# Mutating a minibinder against a minor capsid protein

The target is a minor capsid protein: MDLEQRLFDAIKANTGVAIKMGYLIPNEGIGLVPAPGSAVIDEDYAGNQDWRYNYSITIRTNDQESAGESLFAIQKYLDGLTELNSNDNSFVFQSLTVSSAPALIMQDTEGNSTFALDMAVFIETNKYEKG

The starting binder, our first reference: MMEKIRENVEKLKEAFRKYSDFQSLLFQYKRVLRQIRNDKELLKDPDLSEEDRKEVREHIKELEELRDKFEKKLAKAKARHEREMEERYG

Predicted structure:
Amino acid sequence: MDLEQRLFDAIKANTGVAIKMGYLIPNEGIGLVPAPGSAVIDEDYAGNQDWRYNYSITIRTNDQESAGESLFAIQKYLDGLTELNSNDNSFVFQSLTVSSAPALIMQDTEGNSTFALDMAVFIETNKYEKG
Amino acid sequence: MMEKIRENVEKLKEAFRKYSDFQSLLFQYKRVLRQIRNDKELLKDPDLSEEDRKEVREHIKELEELRDKFEKKLAKAKARHEREMEERYG
């Protein structure tokens, strides 16, 4: 299922922000990270499952203004997102909600700040069509 | 199966009344469209009883009415969302 890769590529292409896939390295960077609470939230009689996938955009930086600009650009793109196509038909996009606006979550003693933007992505899969 | 279809129709009607934000309505609208597609495909099953066919057709009619209501509500929510985005992101 290629949801994370499609989301990553779409954000990078449409904002120009140099994001990375997965957790941040100890230094500076912007990452798209899976978040807890992802689950099947409903299933219909044809075996279509509604999923909520939780993701965060996390940035670690000593330049808070640049981080704010990057996360603001990402939030703007995500708030307008109505389509996201799978390359292998492993999911159908339904909607995306920014569940937490960009916020400072930590600041260390070296002046590095960690900001996060949280989202919930709603997709459809079919449990019988993997054949 | 018929119980699941009825329950889902009622769930979608409740969602129409409950949500007013663009993203929630978009999600639920797509689920209405999917249920209509599923029900129309189910009617192609030659083994479905006439009693069940009648019930499925009634549910399709309810869902199509709900779809039309969703489309109006969604258009208003989309317009509001676009105004909010313009104010926020300018």

All structures and outcomes here are computed predictions, with no experimental confirmation.

## 1. Positions 23, 35 and 85

What happens to binding with tyrosine in place of the binder's Gln23, isoleucine in place of Gln35 and serine in place of Met85? A large predicted decline.

In the reference, Gln23 hydrogen-bonds to the backbone of target Asp79, Met85 rests against target Asp79 and Gly80, and Gln35 grazes target Tyr45. The variant cannot be placed reliably, and no single mutation can be blamed.

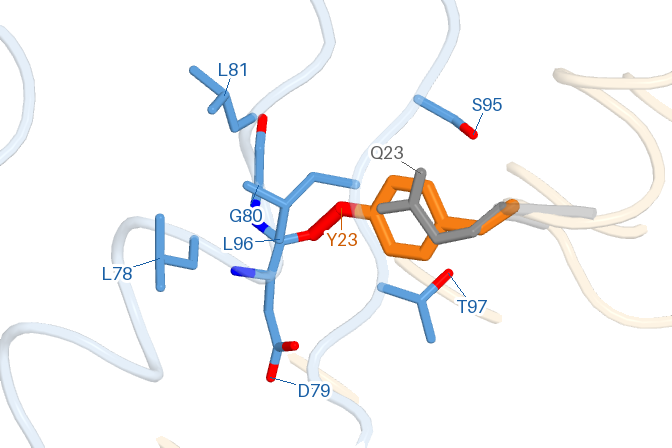
Tyrosine (orange) in place of Gln23 (gray), with target residues including Asp79 and Leu96 in blue. Only one of the repeated predictions is pictured each time, with dashes for its possible hydrogen bonds; the discussion ignores those that don't recur across predictions.

## 2. Positions 27, 34 and 39

Do methionine in place of Phe27, leucine in place of Arg34 and valine in place of Asp39 help or hurt? They hurt predicted binding badly.

All sit on the binder's second helix. Phe27 covers target Ile41, Asp50, Gln94 and Phe122; Arg34 forms salt bridges with target Asp44, Asp50 and Glu124; Asp39 hydrogen-bonds to target Tyr45. No dependable complex emerges, perhaps partly because that acidic cluster loses a positive partner.

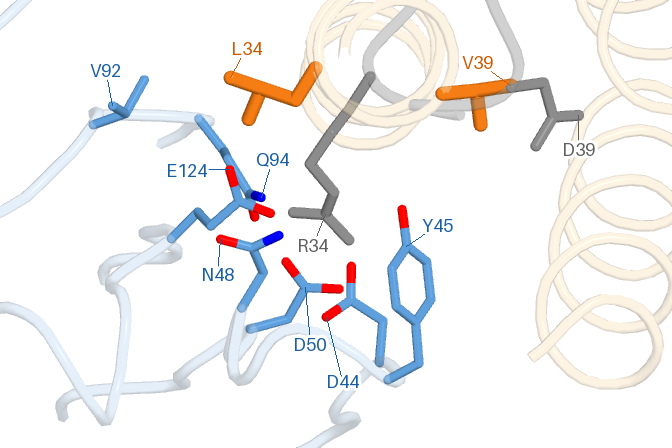
Leucine in place of Arg34 and valine in place of Asp39, with target Asp44, Tyr45, Asp50 and Glu124.

## 3. Positions 5, 27 and 31

Is the binder better with valine in place of Ile5, leucine in place of Phe27 and tyrosine in place of Arg31? No, it is predicted to bind worse.

Val5 still touches target Tyr45, and Leu27 keeps target Gln94 and Phe122 but loses Ile41 and Asp50. Tyr31 merely leans on target Asp50, where arginine paired with both Asp42 and Asp50. The lost charge is a plausible cause, though not isolated.

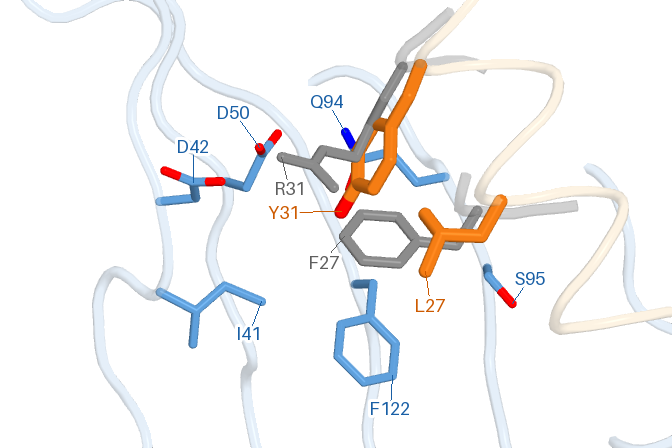
Leucine in place of Phe27 and tyrosine in place of Arg31, with target Asp42, Asp50 and Phe122.

## 4. Position 23

With lysine in place of Gln23, is the complex more or less stable? More stable, by prediction, and this variant becomes the reference.

Glutamine reaches the target backbone only at Asp79. Lysine hydrogen-bonds to it at Leu78, Asp79, Leu81 and Leu96, while its own backbone bonds to target Ser95. Its charged tip probably suits this gathering of carbonyl oxygens near the end of a target helix.

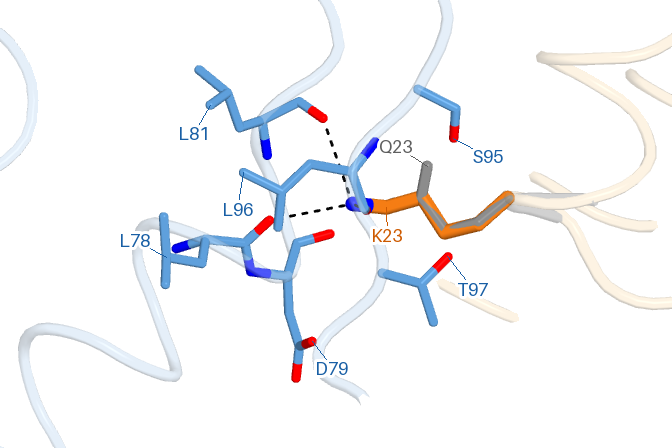
Lysine in place of Gln23, with target Leu78, Asp79, Leu81 and Leu96.

## 5. Positions 27, 31 and 42

What follows from valine in place of Phe27, lysine in place of Arg31 and arginine in place of Leu42? Little predicted change, so the reference stays.

Val27 retains only target Gln94, Lys31 preserves the salt bridges to target Asp42 and Asp50, and binder position 42 skims target Tyr45 either way. The ring at 27 seems dispensable here, with position 31 still positive.

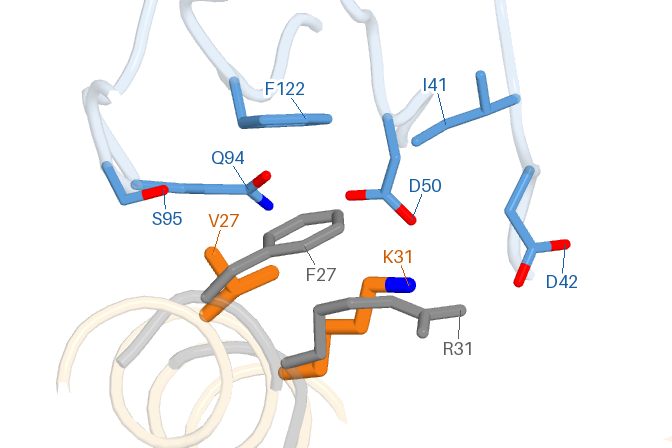
Valine in place of Phe27 and lysine in place of Arg31, with target Asp42, Asp50 and Gln94.

## 6. Position 54

Is glutamate in place of Lys54 helpful, harmful or neutral? Neutral in the prediction, and it is not kept.

Neither side chain at this site on the binder's third helix makes lasting contact with the target, which likely explains why reversing the charge matters so little.

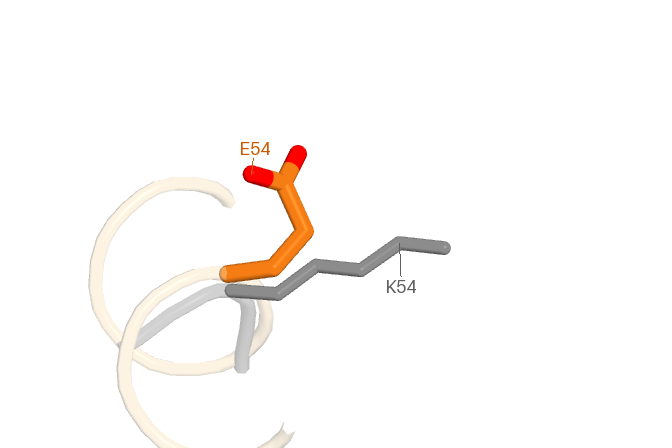
Glutamate in place of Lys54, with no target residue near enough to draw.

## 7. Positions 22, 37 and 85

Do leucine in place of Phe22, glutamate in place of Arg37 and proline in place of Met85 make a better binder? No, predicted binding is far worse.

Phe22 normally lies against target Thr82, Arg37 brushes target Glu124, and Met85 meets target Asp79 and Gly80. The variant's placement is uncertain. Proline may disrupt the third helix and glutamate may repel Glu124, but these effects cannot be separated.

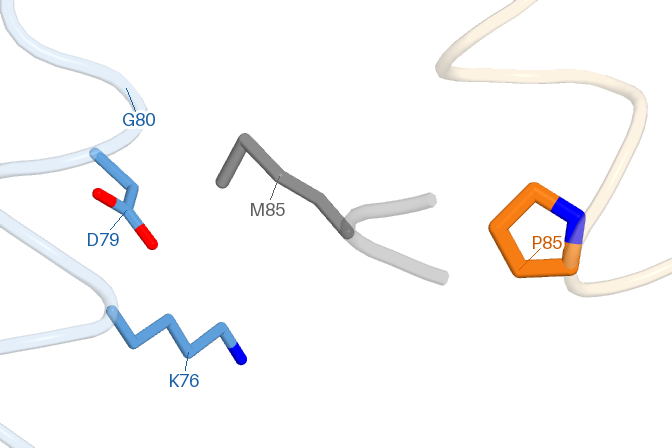
Proline in place of Met85, overlaid on the reference's pose, with target Lys76, Asp79 and Gly80.

## 8. Position 35

Would tyrosine in place of Gln35 raise or lower the complex's stability? It lowers the modelled stability.

Glutamine hardly reaches target Asp44 and Tyr45, whereas tyrosine presses against Asp44 and hydrogen-bonds to target Asp42. These added contacts do not explain the decline.

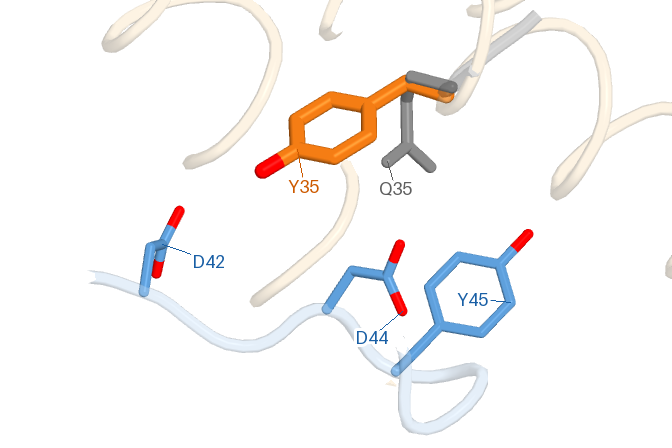
Tyrosine in place of Gln35, with target Asp42, Asp44 and Tyr45.

## 9. Positions 23, 27 and 30

How does binding respond to arginine in place of Lys23, asparagine in place of Phe27 and methionine in place of Lys30? With a steep predicted decline.

The mutations alter Lys23's backbone-binding tip, Phe27's nonpolar surface and Lys30, which bonds to the target backbone and pairs with target Glu83. With no trustworthy arrangement of the complex, their individual roles remain unclear.

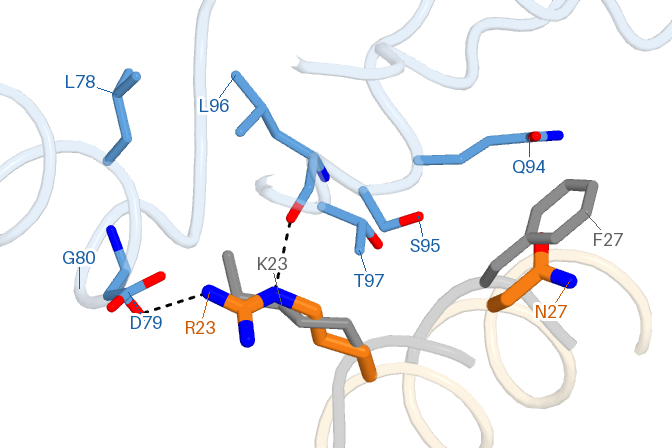
Arginine in place of Lys23 and asparagine in place of Phe27, with target Asp79, Gln94 and Leu96.

## 10. Position 23

Does glutamate in place of Lys23 help, hurt or do neither? It greatly hurts predicted binding.

Lysine's hydrogen bonds disappear, and a negative charge lands beside target Asp79. Glutamate cannot donate to backbone carbonyls as glutamine and lysine can, suggesting this site wants a donor, preferably a positive one.

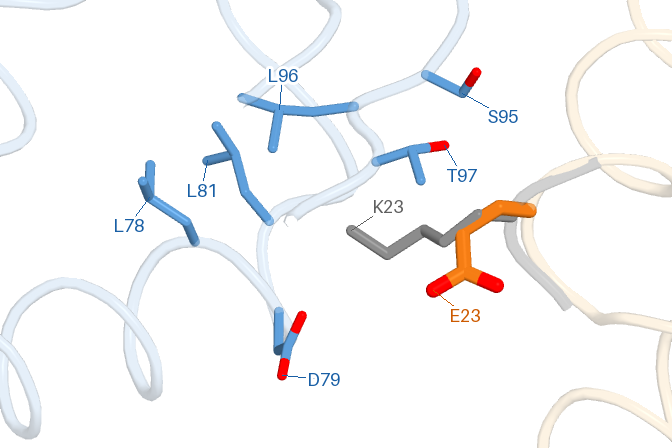
Glutamate in place of Lys23, with target Leu78, Asp79, Leu81 and Leu96.

## 11. Position 89

Does isoleucine in place of Tyr89 improve on the reference? No, it is expected to bind far worse.

From the binder's third helix, tyrosine spans target Phe72, Gln75, Lys76 and Asp79, hydrogen-bonding to the last. Isoleucine reaches only Phe72 and Lys76, and binder Met85 loses target Gly80. This target helix apparently favors a broad ring with a polar tip.

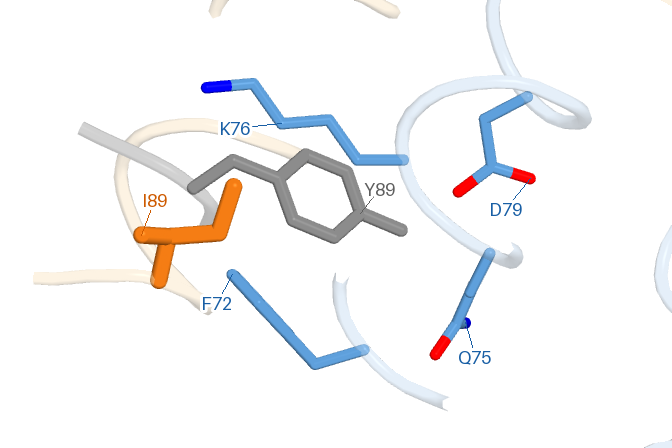
Isoleucine in place of Tyr89, with target Phe72, Gln75, Lys76 and Asp79.

## 12. Position 30

Does arginine in place of Lys30 leave the complex more or less stable? More stable, as computed, giving a new reference.

Arginine keeps the salt bridge to target Glu83 and the bonds to the target backbone at Thr82 and Gln94, but drops the one at Phe93. Its broad, flat tip may fit better, though the contacts alone do not explain the gain.

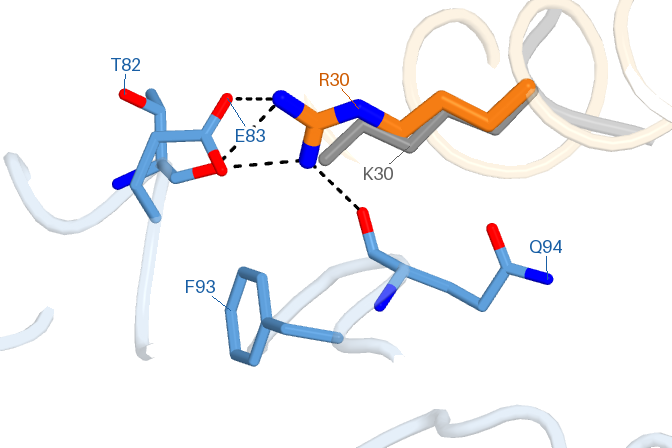
Arginine in place of Lys30, with target Thr82, Glu83, Phe93 and Gln94.

## 13. Positions 26, 34 and 89

What is the effect of glutamate in place of Leu26, lysine in place of Arg34 and phenylalanine in place of Tyr89? A large drop in predicted binding.

No convincing complex is found. Glutamate replaces a nonpolar contact with target Thr82, lysine may span the acidic cluster less well, and phenylalanine lacks the hydroxyl for bonding to target Gln75 and Asp79. Any could contribute.

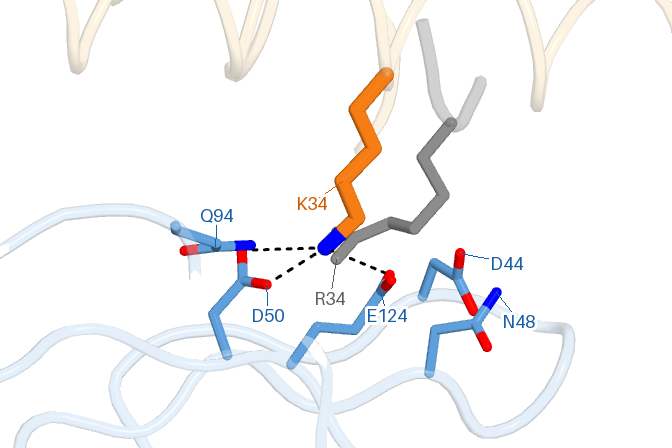
Lysine in place of Arg34, with target Asp44, Asp50 and Glu124.

## 14. Position 30

Is isoleucine in place of Arg30 a help or a hindrance? A major hindrance to modelled binding.

Isoleucine still touches target Gln94 but gives up the hydrogen bonds and salt bridge. Binder Phe27 also loses target Ile41 and Phe122. The site seems to need the reach and charge that lysine and arginine share.

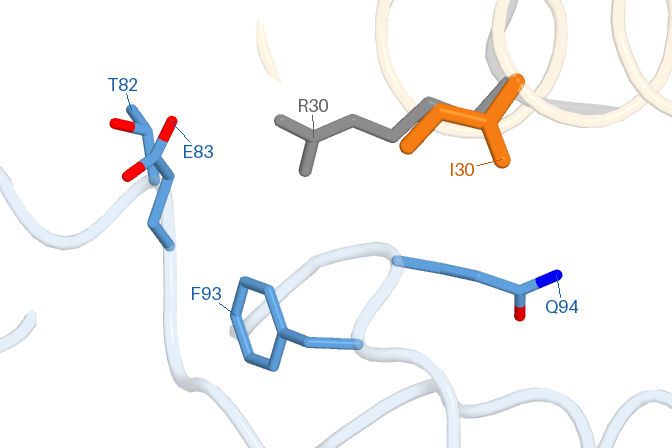
Isoleucine in place of Arg30, with target Thr82, Glu83 and Gln94.

## 15. Position 38

Does phenylalanine in place of Asn38 make a stronger binder? No, a far weaker one is predicted.

The ring contacts target Tyr45 and Ala46, but the hydrogen bonds to target Asp44 and Tyr45 vanish, as does the bond from binder Asp39's backbone to Tyr45. Its bulk may unseat that tyrosine.

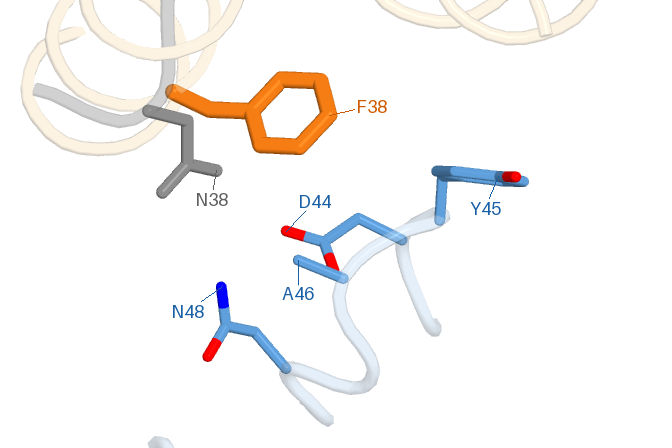
Phenylalanine in place of Asn38, with target Asp44, Tyr45 and Ala46.

## 16. Positions 8, 35 and 38

With methionine in place of Asn8, glutamate in place of Gln35 and threonine in place of Asn38, does stability rise or fall? Predicted stability rises, and all three enter the reference.

On the first helix, Met8 meets target Asp44, where asparagine had no steady partner. Thr38 preserves its backbone bond to target Tyr45 and trades a hydrogen bond with target Asp44 for one with Asn48. Glu35 lies against Asp44 despite their like charges. No mutation can claim the gain alone.

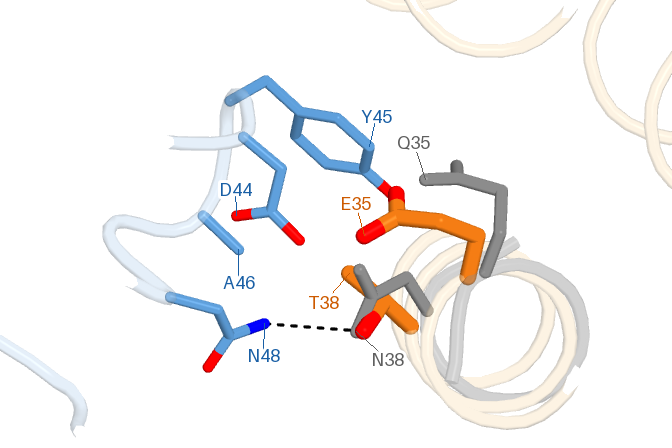
Threonine in place of Asn38 and glutamate in place of Gln35, with target Asp44, Tyr45 and Asn48.

## 17. Position 8

What does glutamine in place of Met8 do to binding? Essentially nothing, by prediction, so methionine stays.

Packing against target Asp44 gives way to a hydrogen bond with target Asp42, suggesting the previous gain does not require methionine specifically.

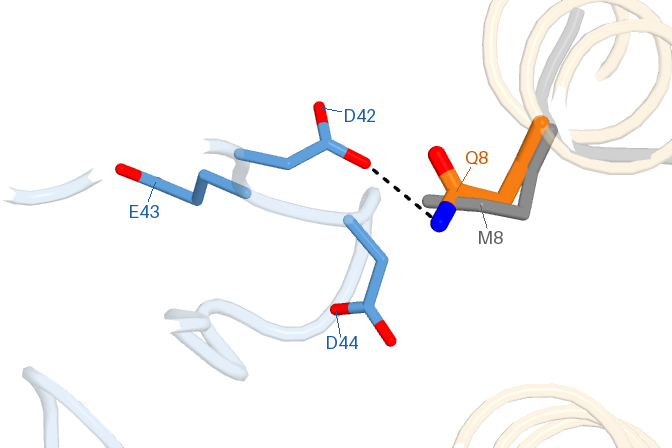
Glutamine in place of Met8, with target Asp42, Glu43 and Asp44.

## What the target wants

The best design carries Met8, Lys23, Arg30, Glu35 and Thr38, has a confidently modelled interface, and is predicted to bind far better than the start: MMEKIREMVEKLKEAFRKYSDFKSLLFQYRRVLREIRTDKELLKDPDLSEEDRKEVREHIKELEELRDKFEKKLAKAKARHEREMEERYG

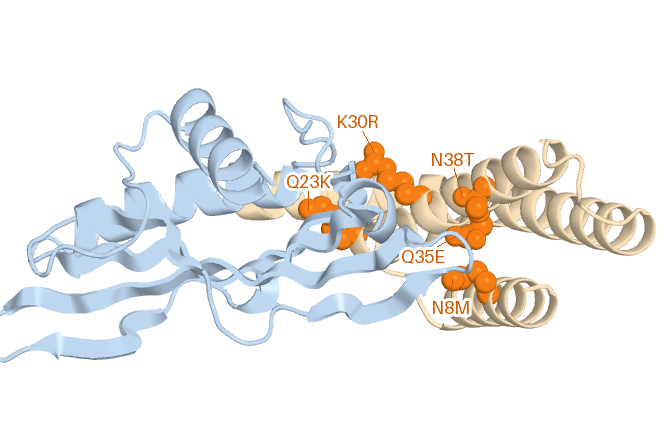
The final complex, with the target pale blue, the binder pale orange and the mutated side chains as orange spheres.

The predictions favor long, positive side chains along the binder's second helix, facing the target's acids and backbone carbonyls. Single mutations support lysine at 23 and arginine at 30, while combined variants suggest keeping a positive charge at 31 and arginine at 34. They also favor tyrosine at 89 against the target helix, and a small polar residue at 38 that leaves room for target Tyr45. Binder positions 8, 27 and 54 appear more forgiving.

The changes they disfavor are a negative charge at 23, isoleucine at 30 or 89, and aromatic bulk at 35 or 38, even when it adds contacts.